Minibinder design against a Bacteroidaceae response regulator

The starting design is a 68-residue minibinder that lays a strand alongside a target strand and rests two helices on the neighbouring surface. Its target is a response regulator transcription factor from Bacteroidaceae, possibly a single domain of it.

Target sequence: MKQIHPDDLHDKYLQELRFFHFVRRQPKTKRTDFYLANKLRIKDAQGNYQFVLHRLFYVPSPIGNSLWLALCVYTPWSFGFSGKSRVVHSVTGEMMELGSQEDAQILSDREKQILRLIDKGLMSKEIASQLSISVHTVSRHRQEILSKLQVKSSIEACRVAKELGIL

Starting design: MDVLELVEELLRAVRKKFKPSKKRLKKIKKALEKLAKLVFKNGGKDPDYLIIIRIMPHKHVLLKIIKN

Predicted structure:
Amino acid sequence: MKQIHPDDLHDKYLQELRFFHFVRRQPKTKRTDFYLANKLRIKDAQGNYQFVLHRLFYVPSPIGNSLWLALCVYTPWSFGFSGKSRVVHSVTGEMMELGSQEDAQILSDREKQILRLIDKGLMSKEIASQLSISVHTVSRHRQEILSKLQVKSSIEACRVAKELGIL
Amino acid sequence: MDVLELVEELLRAVRKKFKPSKKRLKKIKKALEKLAKLVFKNGGKDPDYLIIIRIMPHKHVLLKIIKN
Repeated sequence: MKQIHPDDLHDKYLQELRFFHFVRRQPKTKRTDFYLANKLRIKDAQGNYQFVLHRLFYVPSPIGNSLWLALCVYTPWSFGFSGKSRVVHSVTGEMMELGSQEDAQILSDREKQILRLIDKGLMSKEIASQLSISVHTVSRHRQEILSKLQVKSSIEACRVAKELGIL
Repeated sequence: MDVLELVEELLRAVRKKFKPSKKRLKKIKKALEKLAKLVFKNGGKDPDYLIIIRIMPHKHVLLKIIKN
């Protein structure tokens, strides 16, 4: 993991985030019919970078309907597509590219408002006052933003949103 | 490690960690078997594997890492 070429990490993260939302937009019964294939450079024992196929699969959650297991598998590069990544239909083998077209839909308009205020340095109480909503509501939106952007902190959320062009 | 060993190891870890119902475990088993067939074409000989299981970024539970 820590041997992935640094220049590939950014695109890997963005494609995984786009894939997460792609899967969530699918009918529930179809969500396990797709995987994400990434072409990555990973350093071998001699210090040389080799092309590796990274595949990301979602598996039904063992503890509820809202939780997802993510399985990541790394093998020598053997796929025949150009570019850095594709979404693959597991049954048909059909491939598609995920671009930025749906990025603006990852967060709601209210979530974007809140994230912009967080980026300006406002605390939850100040955000609640400015938007005329409860602090409880702000807290709920903050947690949804973290979940939707697949990050652990508001600082990371702001950074990711800027990379996606949402902020 | 072959396909059956991988699936069995993942199922054992899922069962121990989450204690799912028999119905849910059967569903998970079917999904893992399907994915293992995709990963281990031709019997799964000679590949280097790193398998990481994640549930969600802010609710991460690392279920199993299998390395060559």

In the binder's first strand, Ile52 and Arg54 form backbone hydrogen bonds with target Cys72 and Ala70. Its second helix covers a hydrophobic patch of target Phe57, Val59, Leu71 and Val73, while its first helix leans on the target loop around Pro62. All structures and outcomes here come from computation, and none has been measured. Each trial modifies the best design so far, called the parent sequence.

Trial 1 is F18Q+R54V. Binder Phe18, in the first helix, touches target Pro62 and Ile63, and Arg54 pairs with target Ala70. The predicted outcome is a loss of affinity. No reliable pose emerges, so the loss cannot be traced to either substitution.

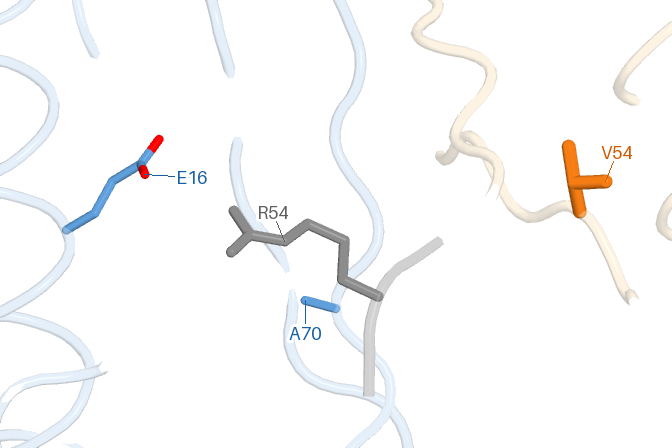
R54V laid onto the parent's pose, with the old side chain gray, the new one orange, and target Glu16 and Ala70 blue. Dashes in these pictures mark polar contacts in a single prediction; a bond that most other predictions lack is treated as absent in the text.

Trial 2 is R24L+L35I+P57I. In the binder's second helix, Arg24 hydrogen-bonds to the backbone of target Ser61 and Leu35 covers target Phe57 and Leu71; binder Pro57 grazes target Gln150. Compared with the parent sequence, this binder shows a predicted loss of affinity. Its placement is uncertain, though leucine could not supply the arginine's side-chain hydrogen bond.

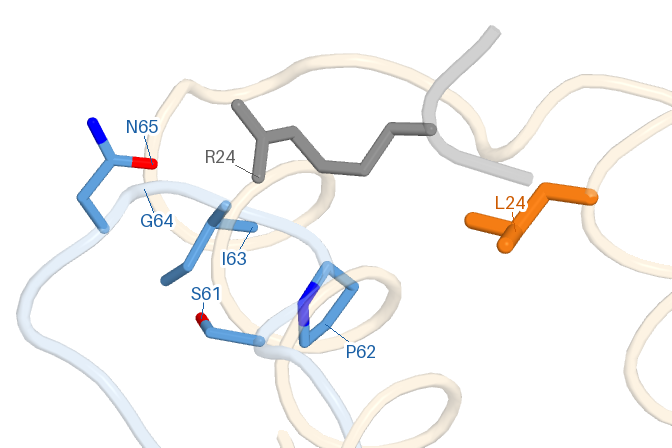
R24L laid onto the parent's pose, beside target Ser61, Pro62 and Gly64.

Trial 3 is F18M+L50F+I51T. Binder Phe18 rests on the target's Pro62 loop, while strand residue Leu50 meets target Met1 and Tyr74, and its neighbour Ile51 meets target Leu71. The variant is expected to associate less readily than the parent sequence. Without a dependable pose, the cause stays open.

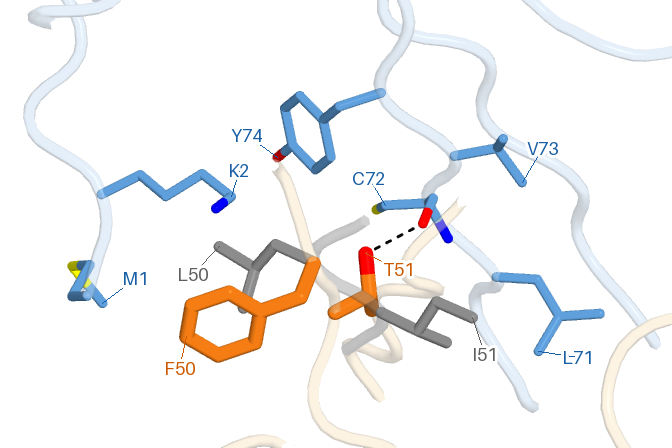
L50F+I51T near target Met1, Leu71 and Tyr74.

Trial 4 is A31G+L50Y+I52R. Binder Ala31, in the second helix, brushes target Val59 and Pro60, and binder Leu50 and Ile52 both touch target Met1. The prediction is essentially unchanged affinity, and the parent sequence stays. Tyr50 lies against target Lys2 and Tyr74, Arg52 approaches the like-charged target Lys12, and Gly31 has no stable contact. Favorable and unfavorable effects may cancel.

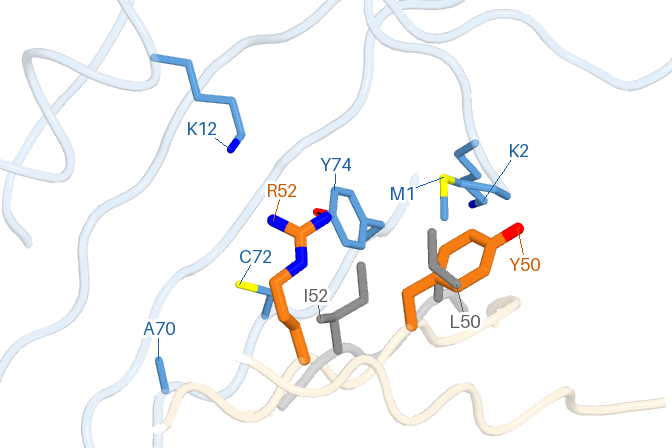
L50Y+I52R near target Lys2, Lys12, Cys72 and Tyr74.

Trial 5 is A31D alone, replacing the alanine that scarcely reaches target Val59 and Pro60. Relative to the parent sequence, the binder shows a predicted gain in affinity, and A31D is carried forward. Asp31 meets target Thr32, which also gains a hydrogen bond from binder Lys34. Binder Val14 and Phe18 trade target Pro62 for Trp68. A longer, polar side chain probably suits this polar loop and may help reseat the helices.

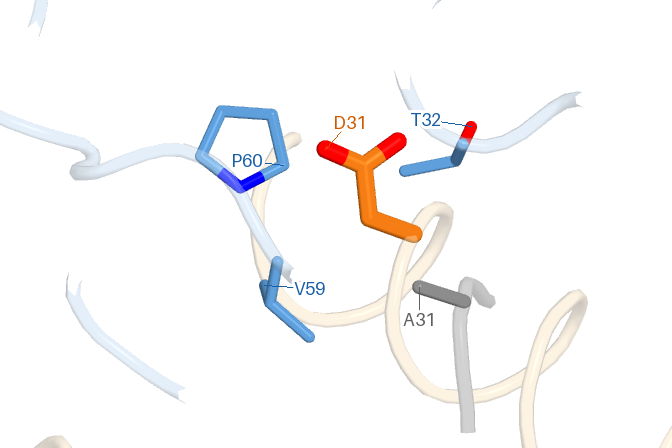
A31D beside target Thr32, Val59 and Pro60.

Trial 6 is V39I+I55K. Binder Val39, late in the second helix, touches target Phe57 and Val73 and makes a backbone hydrogen bond to target Arg55; strand residue Ile55 touches target Leu69. The variant is predicted to associate far more readily and becomes the parent sequence. Ile39 keeps the same hydrophobic partners, Lys55 only skims target Trp68 and Leu69, and binder Pro47 reaches target Pro76. Isoleucine's extra carbon may fill the patch better, but the two substitutions' effects cannot be separated.

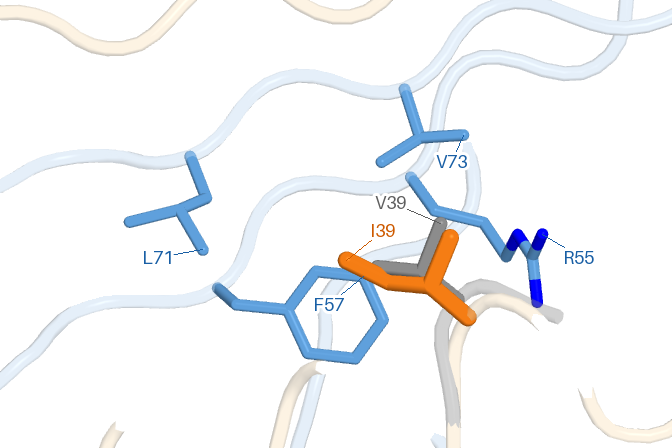
V39I among target Arg55, Phe57, Leu71 and Val73.

Trial 7 is P47Q+R54I. Binder Pro47, in a loop, lies on target Thr75 and Pro76, and Arg54 pairs with target Ala70. The computed outcome is a loss of affinity. Gln47 keeps its partners, but the pose shifts, and Ile54 touches target Leu71 with the backbone bond gone. Disturbed strand pairing is a plausible cause.

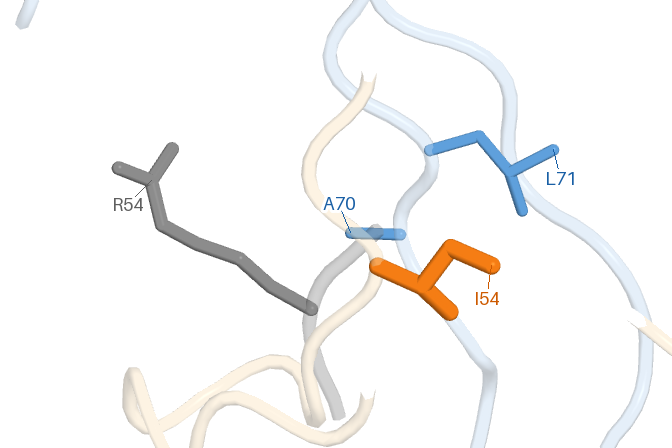
R54I near target Ala70 and Leu71, with the parent laid onto the new pose.

Trial 8 is D48G+I53L+P57S. Binder Ile53, in the strand, contacts target Leu71. In the binder's loops, Asp48 hardly reaches target Tyr74 through Pro76, and Pro57 grazes target Gln150. Against the parent sequence, this binder gains predicted affinity, and all three substitutions are kept. Leu53 spans target Leu69 and Leu71, and binder Leu32 picks up target Val59, while Gly48 and Ser57 make little or no contact. Leucine may fit the hydrophobic surface better, although the loop changes could also contribute.

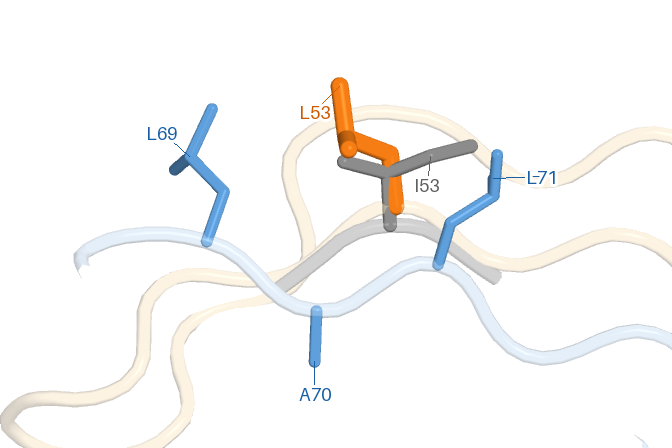
I53L against target Leu69, Ala70 and Leu71.

Trial 9 is F18M, at a binder position that now rests on target Trp68 and Leu69. The variant is modelled as associating less readily than the parent sequence. Met18 keeps both partners, which suggests that a rigid aromatic ring suits them better than a flexible chain.

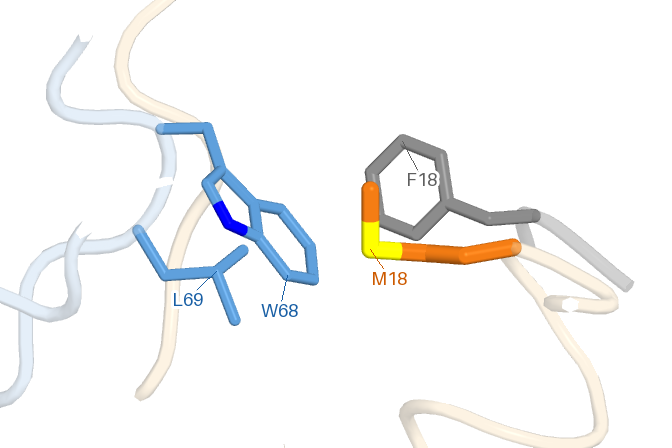
F18M beside target Trp68 and Leu69.

Trial 10 is L10Y+R54V+H58Q. Binder Leu10, in the first helix, touches target Leu71, Arg54 pairs with target Ala70, and loop residue His58 brushes target Lys152. The predicted outcome is a large loss of affinity. No trustworthy pose remains to explain it, though R54V was also present when this happened in trial 1.

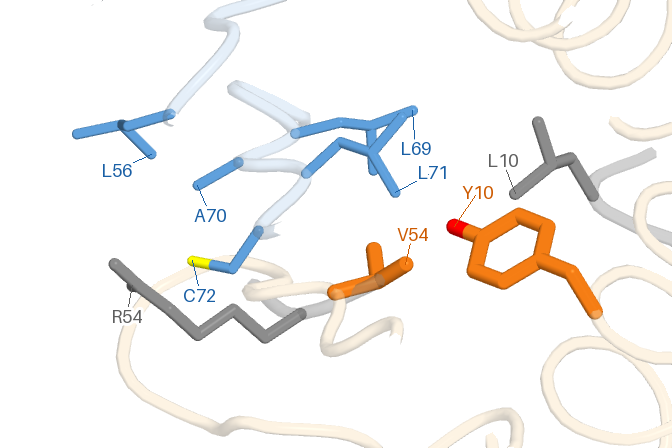
L10Y+R54V near target Leu56, Ala70 and Leu71.

Trial 11 is K27R+L32F, both in the second helix, where Lys27 touches target Pro62 and Leu32 touches target Val59. Compared with the parent sequence, predicted affinity is about the same, and neither is adopted. Each new residue keeps its predecessor's partner, so these sites seem to accept larger side chains of similar chemistry.

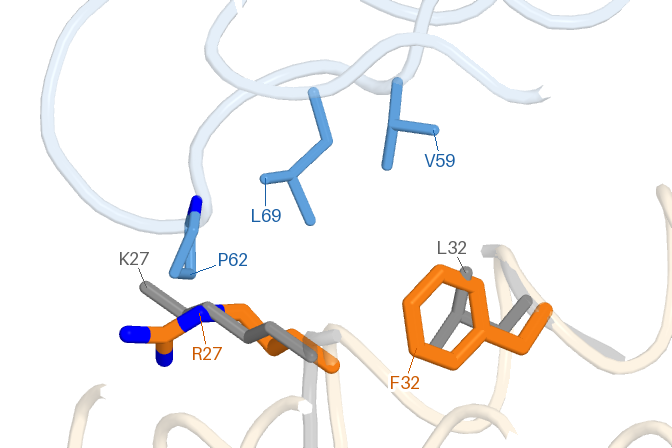
K27R+L32F near target Val59, Pro62 and Leu69.

Trial 12 is L10T, changing only the binder leucine that sits on target Leu71. The variant is predicted to associate far less readily than the parent sequence. Thr10 makes no lasting contact, and binder Ile39 loses the backbone hydrogen bond to target Arg55 that it has in the parent. Threonine is probably too short and polar for this hydrophobic site.

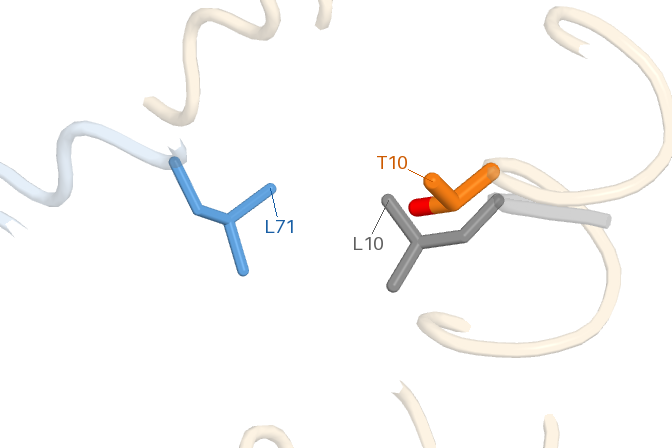
L10T with target Leu71.

Trial 13 is I28Y+I39Q+R54H. In the second helix, Ile28 touches target Pro62 and Trp68, and Ile39 covers target Phe57, Leu71 and Val73; binder Arg54 pairs with target Ala70. The prediction is a large drop in affinity. His54 preserves the pairing, but Tyr28 loses target Trp68. Gln39 hydrogen-bonds to target Arg55, yet both it and binder Leu10 lose target Leu71. A polar amide in the hydrophobic patch is a likely cost, though it is not tested alone.

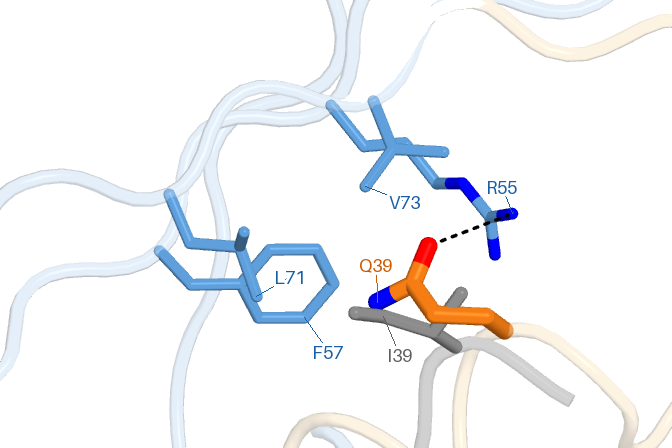
I39Q among target Arg55, Phe57, Leu71 and Val73.

Trial 14 is L50N+L62F. Binder Leu50 lies against target Tyr74 and pairs with its backbone, while Leu62, in the binder's second strand, grazes target Leu69. Relative to the parent sequence, this binder shows a large predicted loss of affinity. Asn50 retains the backbone bond but shifts its packing to target Lys2, and Phe62 skims target Met1. Losing hydrophobic cover on the tyrosine may matter, as may added bulk within the binder.

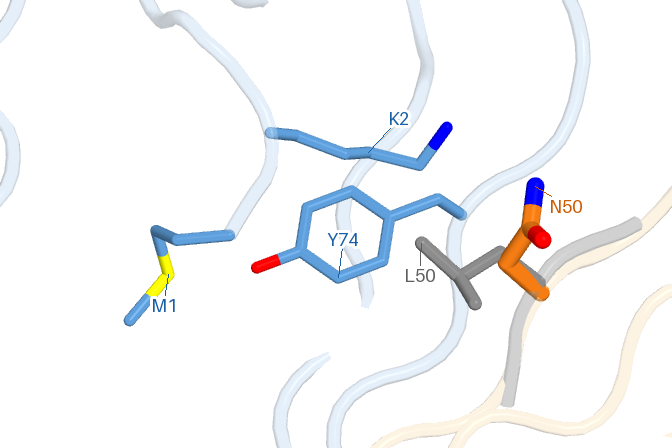
L50N near target Met1, Lys2 and Tyr74.

Trial 15 is L10Q, again replacing the binder leucine on target Leu71. The variant is expected to associate far less readily than the parent sequence. Gln10 touches target Trp68 instead, and binder Phe18 loses target Trp68 and Leu69. Glutamine is long enough to reach the target, so its polarity is the likelier problem.

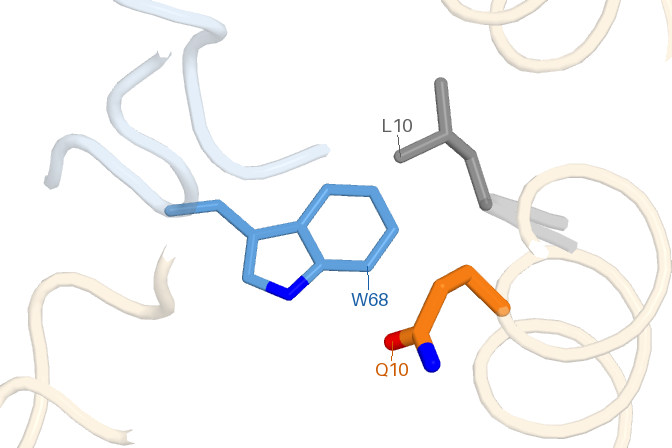
L10Q beside target Trp68, with the parent laid onto the new pose.

Trial 16 is L10S+I39V+L53A, at three binder positions that converge on target Leu71 from both helices and the strand. The computed outcome is a large loss of affinity. The binder cannot be placed reliably; shrinking all three side chains presumably hollows out the hydrophobic centre of the interface.

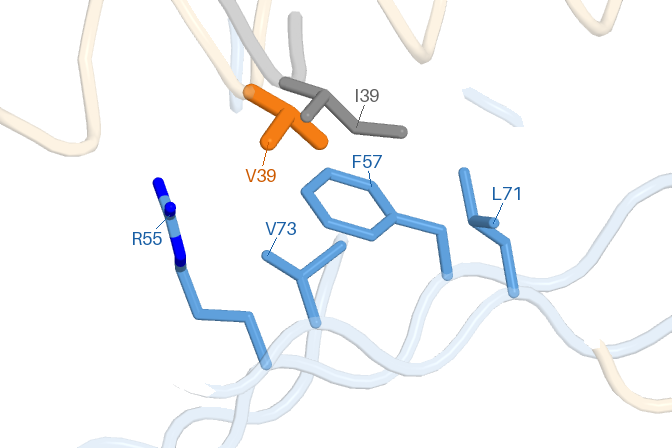
I39V with target Arg55, Phe57, Leu71 and Val73.

Trial 17 is I28V+R54Y. Binder Ile28 contacts target Pro62 and Trp68, and Arg54 pairs with target Ala70. Against the parent sequence, the binder shows little change in predicted affinity and is not carried forward. Val28 keeps both partners, while Tyr54 holds the backbone bond and adds contact with target Cys72. Arginine's charge therefore appears dispensable here.

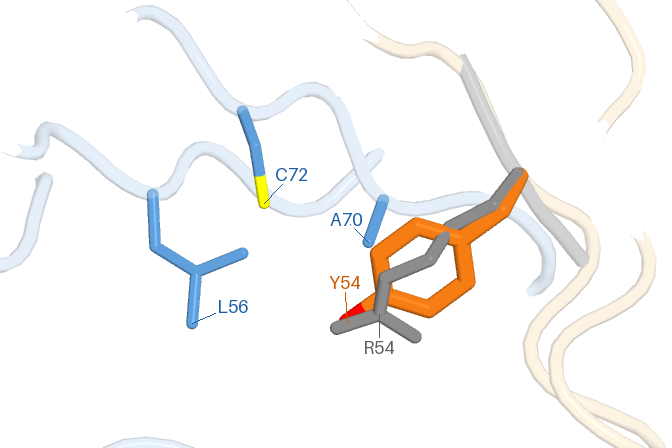
R54Y near target Leu56, Ala70 and Cys72.

Trial 18 is K41I, in a binder loop where Lys41 hydrogen-bonds to the backbone of target Ser90. The variant is predicted to associate about as readily as the parent sequence, which is retained. Ile41 has no persistent contact, suggesting that this peripheral bond contributes little.

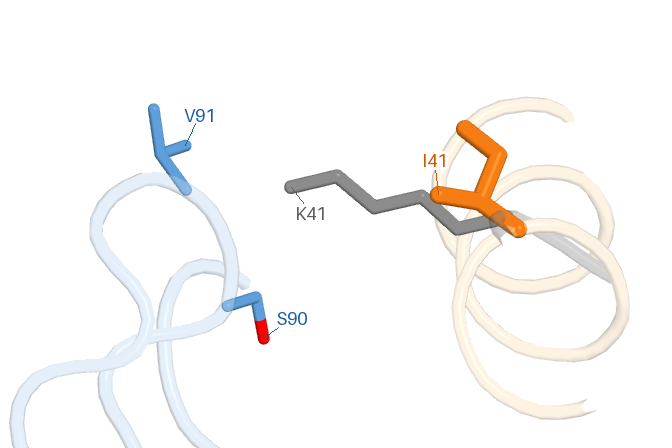
K41I near target Ser90 and Val91.

Trial 19 is K34E+L35K+M56L. Binder Lys34 hydrogen-bonds to target Thr32 and forms a salt bridge with target Asp33, and Leu35 rests on target Phe57. Binder Met56, just past the strand, touches target Phe20, Tyr58, Trp68 and Leu69. The predicted outcome is a large loss of affinity. The pose shifts, and Glu34 and Lys35 lose steady contact, while Leu56 keeps a backbone bond with target Trp68. Charge reversal beside the aspartate and a new charge on the hydrophobic patch are both plausible causes.

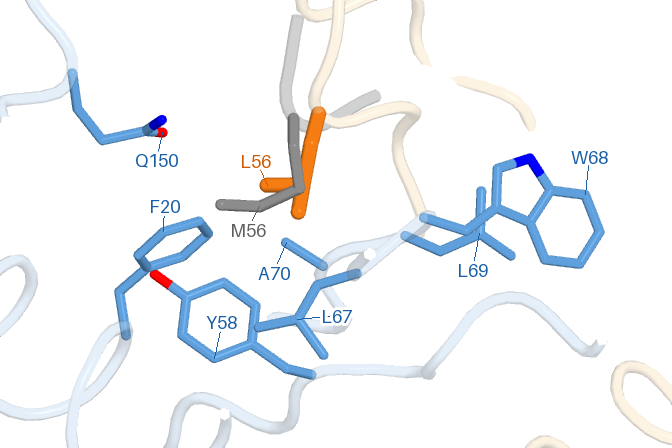
M56L among target Phe20, Tyr58, Trp68 and Leu69.

The best design overall comes from trial 8. It carries A31D+V39I+D48G+I53L+I55K+P57S and is predicted to bind far better than the starting design, with a confidently modelled interface.

Final design: MDVLELVEELLRAVRKKFKPSKKRLKKIKKDLEKLAKLIFKNGGKDPGYLIILRKMSHKHVLLKIIKN

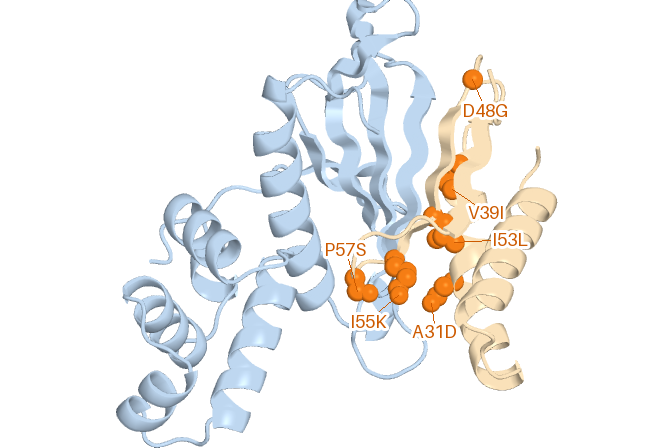
The final complex, with the target pale blue, the binder pale orange, and side chains that differ from the start as orange spheres.

The predictions favor a binder that pairs with the target's strand and buries the hydrophobic surface beside it. Binder positions 50, 52, 54 and 56 supply backbone bonds to target Tyr74, Cys72, Ala70 and Trp68. Aliphatic side chains at binder Leu10, Ile39 and Leu53 surround target Leu71, and binder Leu35 covers target Phe57. Single substitutions support leucine at binder position 10, phenylalanine at 18 and aspartate at 31. Less directly, combined substitutions favor isoleucine at 39, leucine at 53, an aliphatic residue at 28, leucine or tyrosine at 50, and a positive charge at 34 facing target Asp33.

The predictions most clearly disfavor polar residues at binder position 10, and probably also at 35 and 39, along with shrinking the cluster around target Leu71. Valine and isoleucine at binder position 54 appear only in variants with lower predicted affinity, whereas tyrosine is tolerated with the strand pairing intact. Binder positions 27 and 32 appear open to similar chemistry, and position 41 can give up its hydrogen bond at little predicted cost.